Mutating an antibody Fv against an Actinomycetes S-adenosylmethionine tRNA ribosyltransferase

Target, S-adenosylmethionine tRNA ribosyltransferase (possibly one domain of it): MDVDETGRALEQSILDLLAARAPTSTICPSEAARSVGSEDGWRNLMEPARRAARRLVAAGEVEVLQGGRVVDPATATGPIRIRRT

Starting Fv, numbered sequentially along each chain: VH: QVHLVQSGSELKKPGASVKVSCKASGYSIKNSEIKWVRQAPGQGLEWMGWILAEFGEQAYAQGFTGRFVFSLDTSVDTAFLEISSLKTEDTGIYYCATTLFSQSGSSGNSYQLKNVWGRGTLVTVSS VL: QSVLTQPPSASGTPGQSVNISCSGSSSIFGSSTVYWYQQLPGTAPKLLIYRNTKRPSGVPDRFSGSKSDTSASLAISGLRSEDEADYYCATSDRSLNMWLFGGGTKLTVL

Here is the predicted structure of the unmutated complex.
């Protein structure tokens, strides 16, 4: 039900990363995972980062892309990019 | 350590070309956005544009379309700025920059911003 | 001409406070956030403030930022001689898909 502290940190990281880039520029979930996670443990945050991106899409703050196209984050598999709306 | 190491200063005549390099060390540029900034002597900072390897995305600010070309070589983690048909008004310092975020604290769940700039490359165009 | 307008100069005395303004349109400020950079003579710019009010690690809390719909301000309290530098605001412009710098403010500490 509630988003934990790690999930909130990943959402903030995604927003901070996007704010540092040009408006149409994108980030990879691994950038958020690496920003929050330790050198040895950040890979375990890849799925939490993808979930954080889905929550941000639901909030209307970002969109998720594959192959340059906006996709439904609930059904996307494989590598994604994140862009602010 | 994360660094952007820029190539050395250049002295060129009008009409020549120059290629400035910006090598990343301590991270991969594959997912970073590299920004280029010009500063003419005694003047302020100008965003020239940006380049991102994913999808070949790049954009140039007004006044930097045409003679200015950004490129990347991710196999050696290096960004390039090429300026052709150099003019004396191209004289200035050219910076590359990026923003990264890294984990802070031993437990995770927090991070810090790292704003990384090269030291700049002076390009002097003089007859 | 800069879309973000800064006063060309500012001054203060050691120990006092100064504010450096940055004005822009609501269309720019309403969809993006403001960054502040310090440039000491002969050096690359250094980020002082990101996303309107946040400080990177290592930036003293005597530097603070604020933003309204059409303006932003960098406040420097407890002025020191080492604060003598050029200060630039920056933001992204959605219509240009580009970052913009203000014209810069030269701060003199008297």
């Amino acid at each position: 039900m509630d988003v934990d502290e790690t999930g909130r940190a990943l959402e903030q990281s995604i927003l901070d990363l996007l704010a540092a880039r040009a408006p149409t520029s994108t980030i990879c979930p691994s950038e958020a995972a690496r920003s929050v996670g330790s050198e040895d443990g950040w890979r375990n945050l890849m799925e939490p980062a993808r979930r954080a991106a889905r929550r941000l899409v639901a909030a209307g703050e970002v969109e998720v892309l594959q192959g340059g196209r906006v996709v439904d984050p609930a059904t996307a598999t494989g590598p994604i990019r994140i862009r602010r709306t | 350590q994360v660094h952007l190491v820029q190539s050395g200063s250049e002295l060129k005549k009008p009409g020549a070309s120059v290629k400035v390099s910006c090598k990343a060390s301590g991270y991969s540029i594959k997912n970073s956005e590299i920004k280029w900034v010009r500063q003419a002597p005694g003047q302020g900072l100008e965003w020239m544009g940006w380049i991102l390897a994913e999808f070949g995305e790049q954009a140039y600010a007004q006044g930097f379309t045409g003679r200015f070309v950004f490129s990347l070589d991710t196999s050696v983690d290096t960004a390039f700025l090429e300026i052709s048909s150099l003019k004396t008004e191209d004289t200035g310092i050219y910076y590359c920059a990026t923003t990264l975020f890294s984990q802070s604290g031993s437990s995770g769940n927090s991070y810090q911003l790292k704003n990384v700039w090269g030291r700049g490359t002076l390009v002097t165009v003089s007859s | 001409q800069s879309v973000l307008t800064q006063p060309p100069s500012a001054s203060g005395t050691p120990g006092q406070s100064v504010n450096i303004s940055c004005s822009g349109s609501s269309s720019i400020f309403g969809s993006s956030t403001v960054y502040w950079y310090q440039q000491l003579p002969g050096t690359a710019p250094k980020l002082l403030i990101y996303r309107n009010t946040k400080r990177p690690s290592g930036v003293p809390d005597r530097f603070s930022g604020s933003k309204s719909d059409t303006s932003a301000s960098l406040a420097i309290s407890g002025l020191r001689s080492e604060d003598e530098a050029d200060y630039y605001c920056a933001t992204s412009d959605r219509s240009l898909n580009m970052w913009l710098f203000g014209g810069g403010t030269k701060l003199t500490v008297l």

All structures and binding effects described here were computed, not measured.

1. Per the model, VH E33K probably lowered affinity a great deal. In CDR-H1, E33 had rested against target R21 and hydrogen-bonded to S25 and the A22 backbone. The lysine variant could not be placed reliably. Losing a hydrogen-bond acceptor and putting a positive charge beside an arginine may both have hurt.

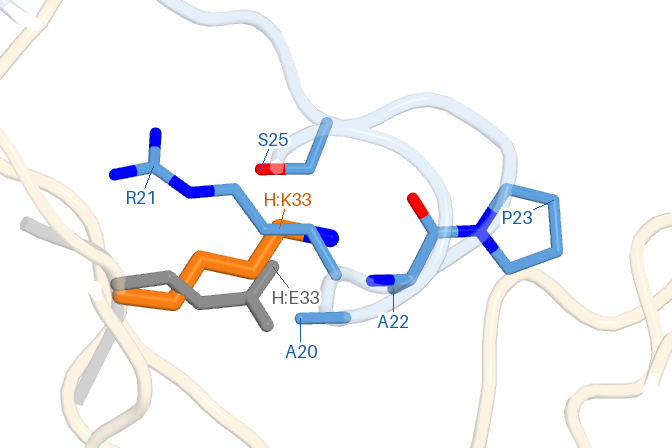
VH E33K overlaid on the earlier pose near target R21, A22 and S25, with the old side chain gray, the new one orange and target residues blue. Each close-up shows one of several predicted models, with close polar atoms joined by dashes; the text goes by what most predictions agree on, which may be fewer bonds.

2. The VL N97W variant, modelled with the target, was seemingly a much weaker binder. N97, in CDR-L3, had hydrogen-bonded to both the backbone and side chain of T24, in a target loop. With tryptophan the complex became uncertain, which suggests that a bulky ring cannot stand in for this small polar residue.

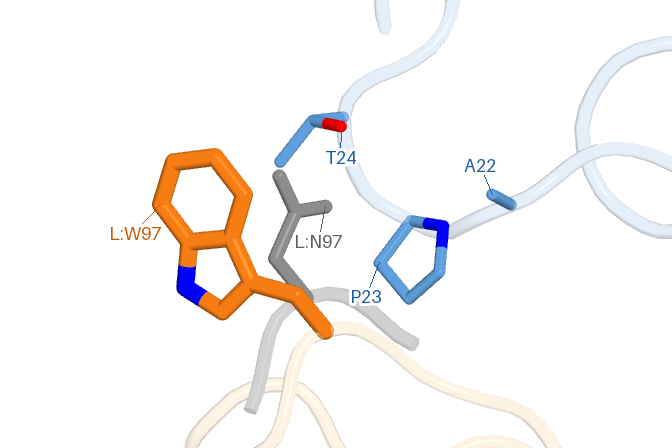
VL N97W beside target A22, P23 and T24.

3. Applied to the best design so far, VH N31L with VL Y50N/R51I strongly disfavored predicted binding. VH N31 had hydrogen-bonded to target R21 and R81. VL R51, in CDR-L2, had lain along a target helix at L15, D16 and A19, forming a salt bridge with D16, which framework VL Y50 only grazed. No trustworthy pose emerged. The lost salt bridge is a plausible cause, but the mutations cannot be separated.

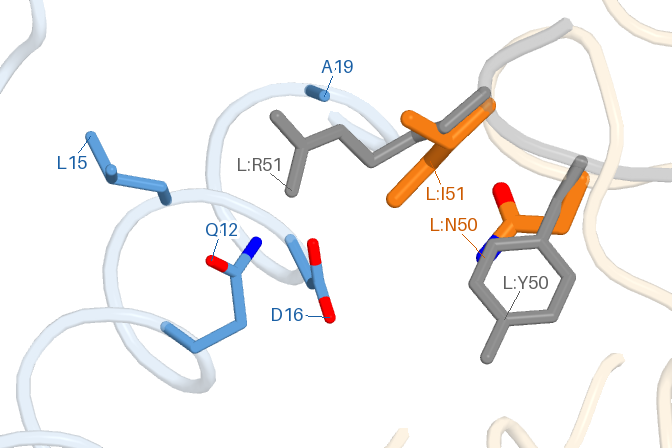
VL Y50N/R51I near target Q12, L15, D16 and A19.

4. What VH E33W/E54D with VL K54Y did to predicted binding was reduce it sharply. The mutations removed the VH E33 carboxylate from the target's R21–S25 loop, shortened VH E54 where it met target R81, and took away a salt bridge from VL K54 to target D16. The binding mode was left unresolved, and any of these changes could have been responsible.

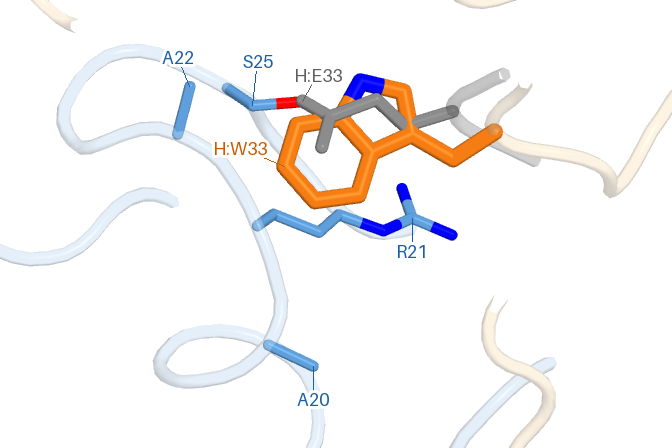
VH E33W superimposed on the earlier pose, with target A20, R21, A22 and S25.

5. The way I read the prediction, VH Y111D was a loss for binding. This CDR-H3 tyrosine had lain across target Q12, S13, D16 and S35, hydrogen-bonding to D16 and to the backbone of Q12 and S13. The variant had no dependable pose. Aspartate probably lacked the reach and surface of tyrosine, and it would bring a negative charge toward D16.

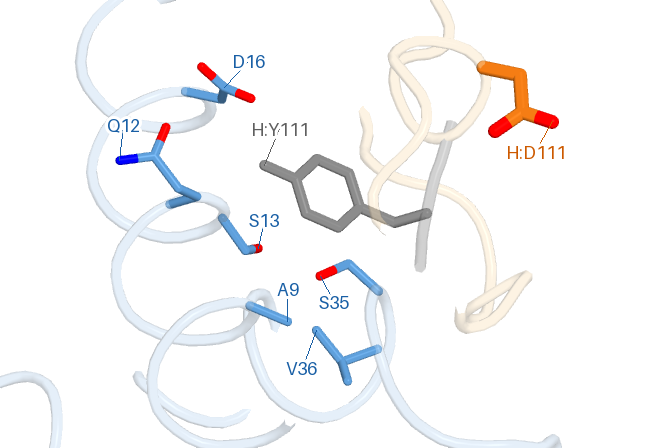
VH Y111D laid onto the earlier pose, among target Q12, S13, D16 and S35.

6. Per the model, VH F55E probably boosted affinity. The CDR-H2 phenylalanine had leaned on R81, in a target strand. Glutamate kept that contact and added a salt bridge, so charge pairing apparently served this arginine better than a ring did. The mutation was carried forward.

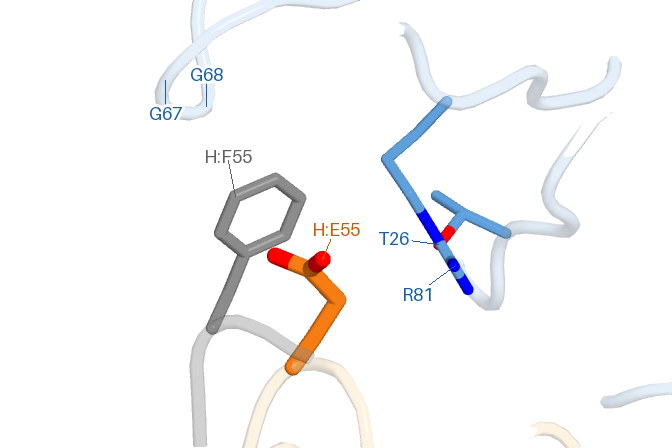
VH F55E with target T26, G67, G68 and R81.

7. The VH Y111F variant, modelled in the complex, was seemingly a weaker binder than the best design so far. The ring still covered target Q12, S13, D16 and S35, but its hydrogen bonds were gone, and a new one from VH Q103 to the target S38 backbone did not compensate. Taken with Y111D, this suggests that the site needs both the ring and its hydroxyl.

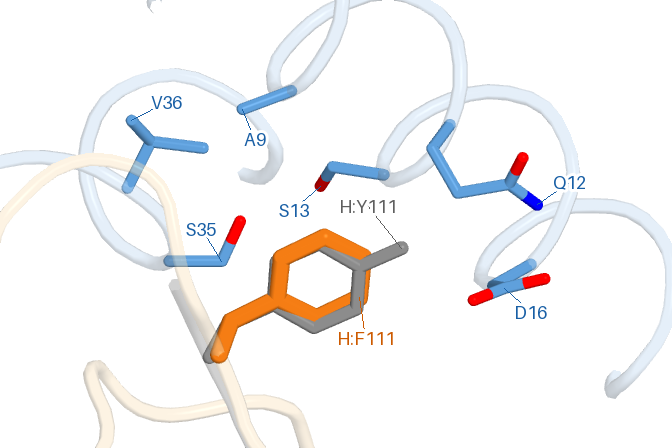
VH Y111F among target Q12, S13, D16 and S35.

8. Applied to the best design so far, VH N109F was about neutral for predicted binding. The CDR-H3 asparagine had touched target E5 and T6, early in a helix, and hydrogen-bonded to T6. Phenylalanine kept the touch without the bond. Either that bond was worth little or the larger surface made up for it. N109 stayed.

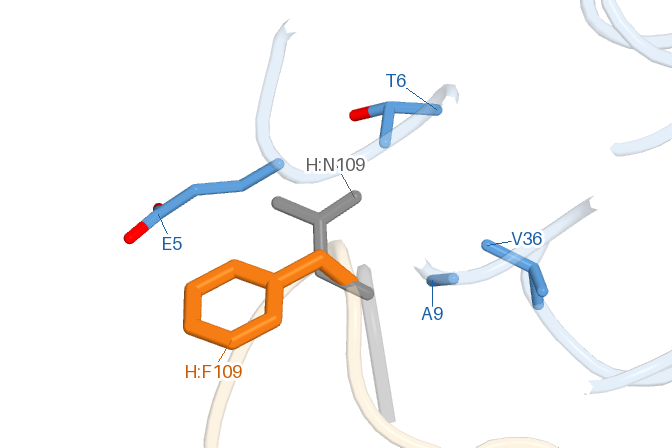
VH N109F near target E5, T6, A9 and V36.

9. What VH E54L/Y111K with VL N97Y did to computed binding was cut it severely, leaving no credible pose. The design gave up the acid beside target R81, the tyrosine on the Q12–D16 stretch of helix and the asparagine at T24. Single substitutions at VH 111 and VL 97 had already been costly, so this says little about VH E54L itself.

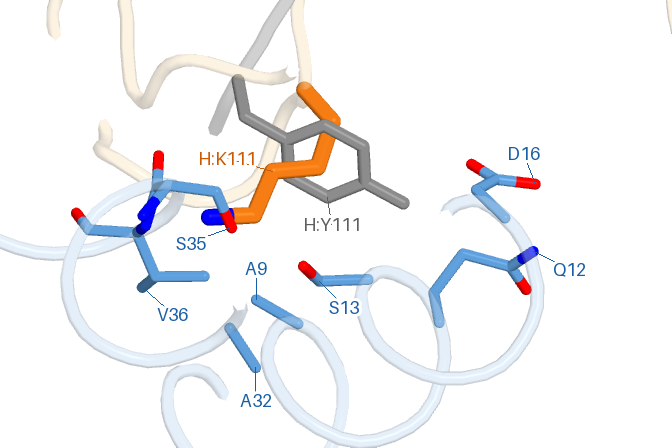
VH Y111K overlaid on the earlier pose, near target Q12, S13, D16 and S35.

10. As I read the model, VH F101Y was a loss for binding. F101, in CDR-H3, had sat against target D16 and L17. Tyrosine kept those contacts and gained a hydrogen bond to the D16 backbone, while VH Q103 gained one to the target S38 backbone. The contacts do not explain the decline, though a larger, more polar side chain may fit poorly beside L17.

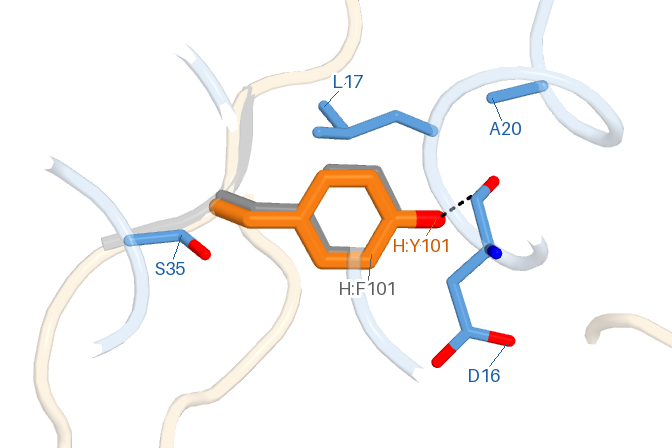
VH F101Y with target D16, L17, A20 and S35.

11. Per the model, VH F101L probably raised affinity by a large margin. Leucine kept the phenylalanine's contacts with target D16 and L17 and also reached S13 and S35, spanning two helical segments. A compact, branched side chain seems to settle between them better than a flat ring. This became the best design so far.

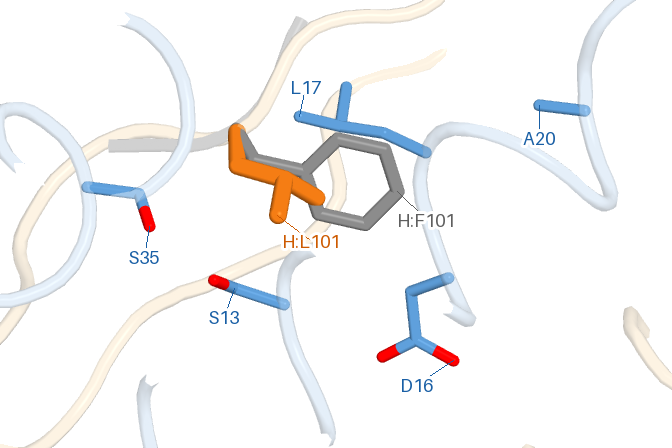
VH F101L among target S13, D16, L17, A20 and S35.

12. The VH L101M variant, modelled with the target, appeared to be a weaker binder. Methionine still met target D16, L17 and S35 but lost S13. Since phenylalanine and tyrosine had also missed S13, leucine's advantage probably came from its shape as well as its hydrophobicity. L101 was retained.

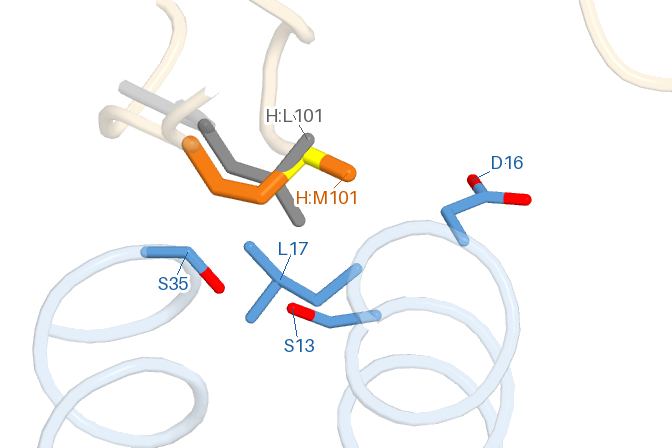
VH L101M with target S13, D16, L17 and S35.

13. Applied to the best design so far, VL R94Q left predicted binding about the same. The CDR-L3 arginine had hydrogen-bonded to the target T85 backbone while sitting close to the like charge of R84. Glutamine kept the bond and removed the charge, so any repulsion was apparently minor. The mutation was not kept.

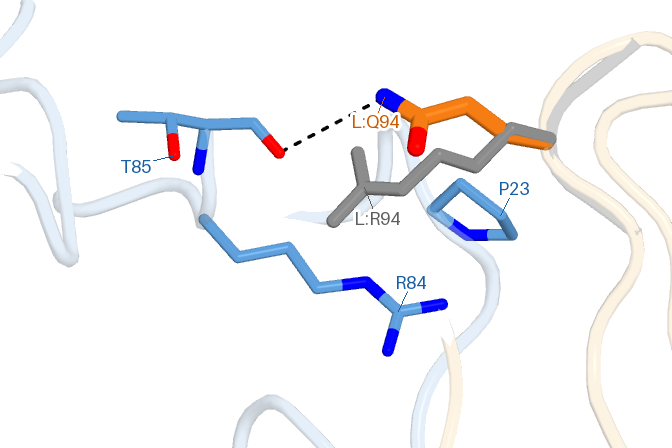
VL R94Q near target P23, R84 and T85.

14. What VH E57D with VL R94Y/N97S did to predicted binding was reduce it. VH 57, in CDR-H2, lost its faint contact with target T24. VL Y94 lay against target P23, T24 and R84 but dropped the T85 hydrogen bond, and VL S97 still bonded to T24, though no longer to its backbone. Elsewhere, VL Y50 gained a hydrogen bond to target D16, while VH W50 left S25, VH L101 left S35 and VL Y35 lost its bond to A20. Weaker backbone anchoring may have mattered, but no mutation was isolated.

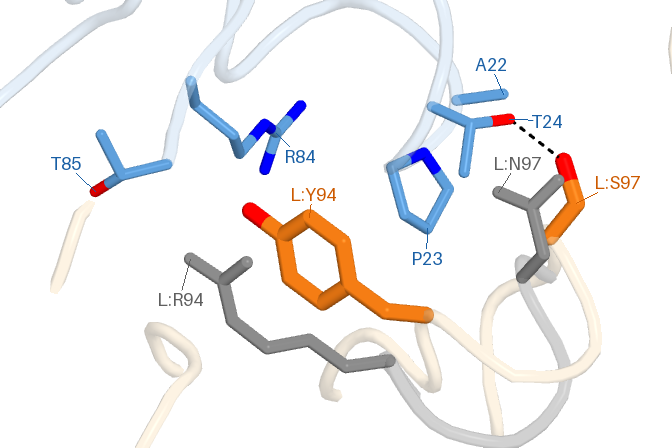
VL R94Y/N97S beside target P23, T24, R84 and T85.

15. The way I see the prediction, VH W50I/N109Q with VL N97Y was a heavy loss for binding. VH W50, in CDR-H2, had covered target A22 and S25, VH N109 had hydrogen-bonded to T6 and V36, and VL N97 had held T24. As with every aromatic tried at VL 97, the model found no convincing placement, although the VH mutations may also have contributed.

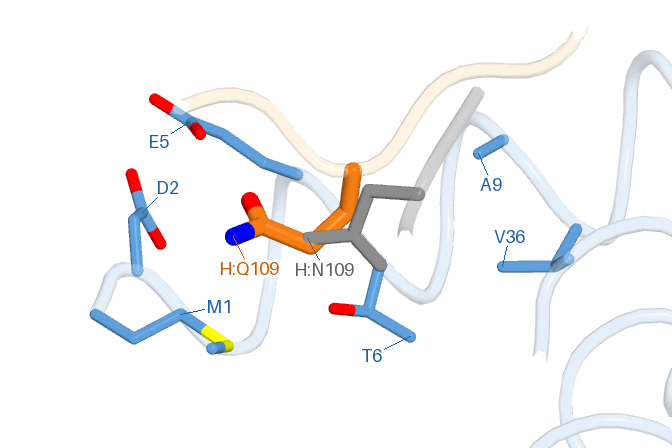
VH N109Q near target E5, T6, A9 and V36.

16. Per the model, VH T99I/Q103P with VL W99Y probably improved affinity. In CDR-H3, I99 kept threonine's contact with target A20, now with a wholly nonpolar side chain, and P103 settled on target S35 and V36, which glutamine had by then only brushed. In CDR-L3, Y99 gave up tryptophan's contact with A20 but lay along target R21 and A22, keeping the backbone hydrogen bond to R21 and adding one to A22. VH L52 also reached target R21 and VH Y111 reached A9 and V36, while VH N31 left E31 and VH E33 and W50 left S25. The credit cannot be divided, and all three mutations were carried forward.

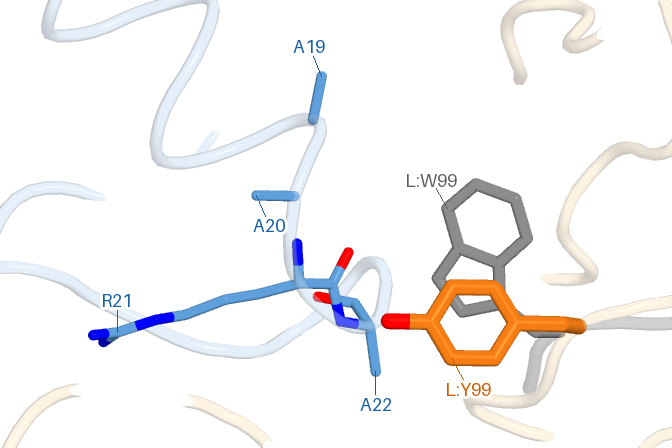
VL W99Y beside target A19, A20, R21 and A22.

17. The VL M98F variant, modelled in the complex, was seemingly a weaker binder. Both methionine and phenylalanine at this CDR-L3 position made only glancing contact with target P23, yet VH L101 lost its contact with target D16. The local contacts offer no explanation, and the effect may have been indirect.

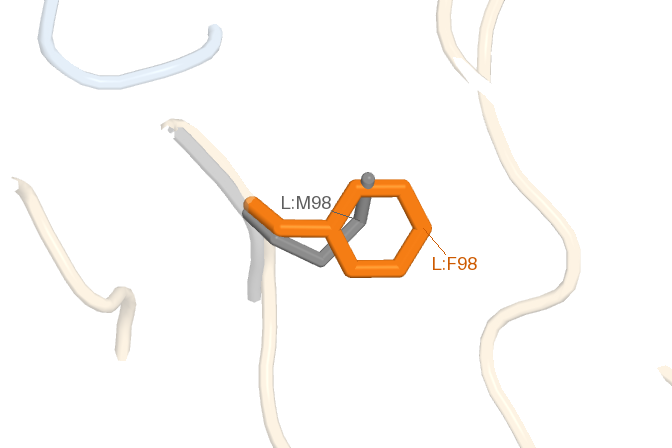
VL M98F, with no target residue close enough to be drawn.

18. Applied to the best design so far, VH P103I strongly disfavored predicted binding. Isoleucine moved off the target helix at S35 and V36 and onto G37 and S38. VH E54 lost its salt bridge to target R81, though it stayed in contact and no longer sat near the like-charged E31, and VH L52 left R21. Regained hydrogen bonds from VH N31 to target R81 and VH E33 to S25 did not compensate. Proline's rigidity may have held CDR-H3 in a shape that suited the wider interface.

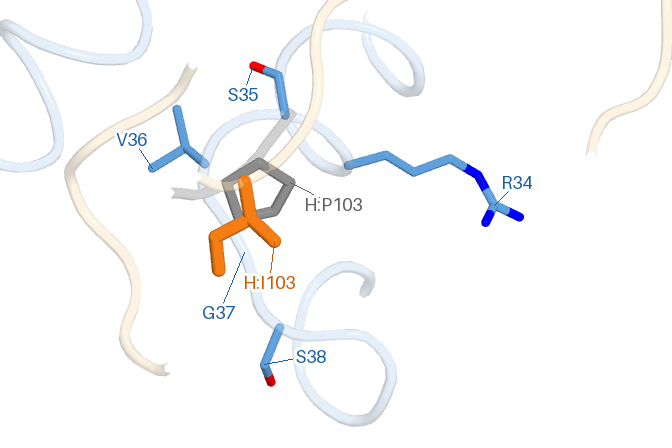
VH P103I along target R34, S35, V36, G37 and S38.

The best design overall was design 16, carrying VH F55E/T99I/F101L/Q103P and VL W99Y. It had a confidently modelled interface and was predicted to bind far better than the starting Fv.

Final sequence: VH: QVHLVQSGSELKKPGASVKVSCKASGYSIKNSEIKWVRQAPGQGLEWMGWILAEEGEQAYAQGFTGRFVFSLDTSVDTAFLEISSLKTEDTGIYYCATILLSPSGSSGNSYQLKNVWGRGTLVTVSS VL: QSVLTQPPSASGTPGQSVNISCSGSSSIFGSSTVYWYQQLPGTAPKLLIYRNTKRPSGVPDRFSGSKSDTSASLAISGLRSEDEADYYCATSDRSLNMYLFGGGTKLTVL

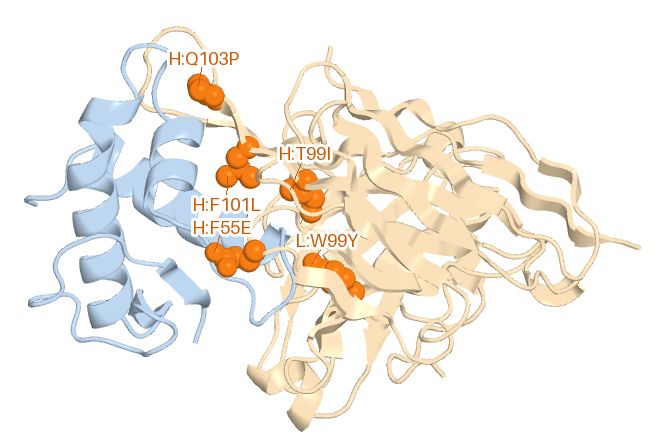
The whole final complex, with the target pale blue, the binder pale orange and side chains that differ from the start as orange spheres.

On the target's helices, the predictions favored a close fit around S13, D16, L17 and S35: leucine at VH 101, tyrosine with its hydroxyl at VH 111, and proline rather than isoleucine at VH 103, against S35 and V36. Target D16 was also paired with VL R51 and K54, which look worth keeping positive, though neither was mutated alone.

Along the target's A20–T24 stretch, the predictions favored hydrogen bonds to the backbone, supplied by VH N31, E33 and K35 and VL N97 and Y99, with VH I99 and W50 providing nonpolar cover. Target R81 appeared to want an acidic partner in CDR-H2. VH F55E first supplied one, although in the final model the salt bridge came from VH E54. VH 109 and VL 94 each tolerated a substitution without benefit.

The predictions argued against lysine at VH 33, aromatics at VL 97 or 98, rings or methionine at VH 101, and any of the tested replacements for VH Y111. An extra hydrogen bond did not by itself make a better design, and the largest predicted gain came from a smaller nonpolar side chain that touched more of the target.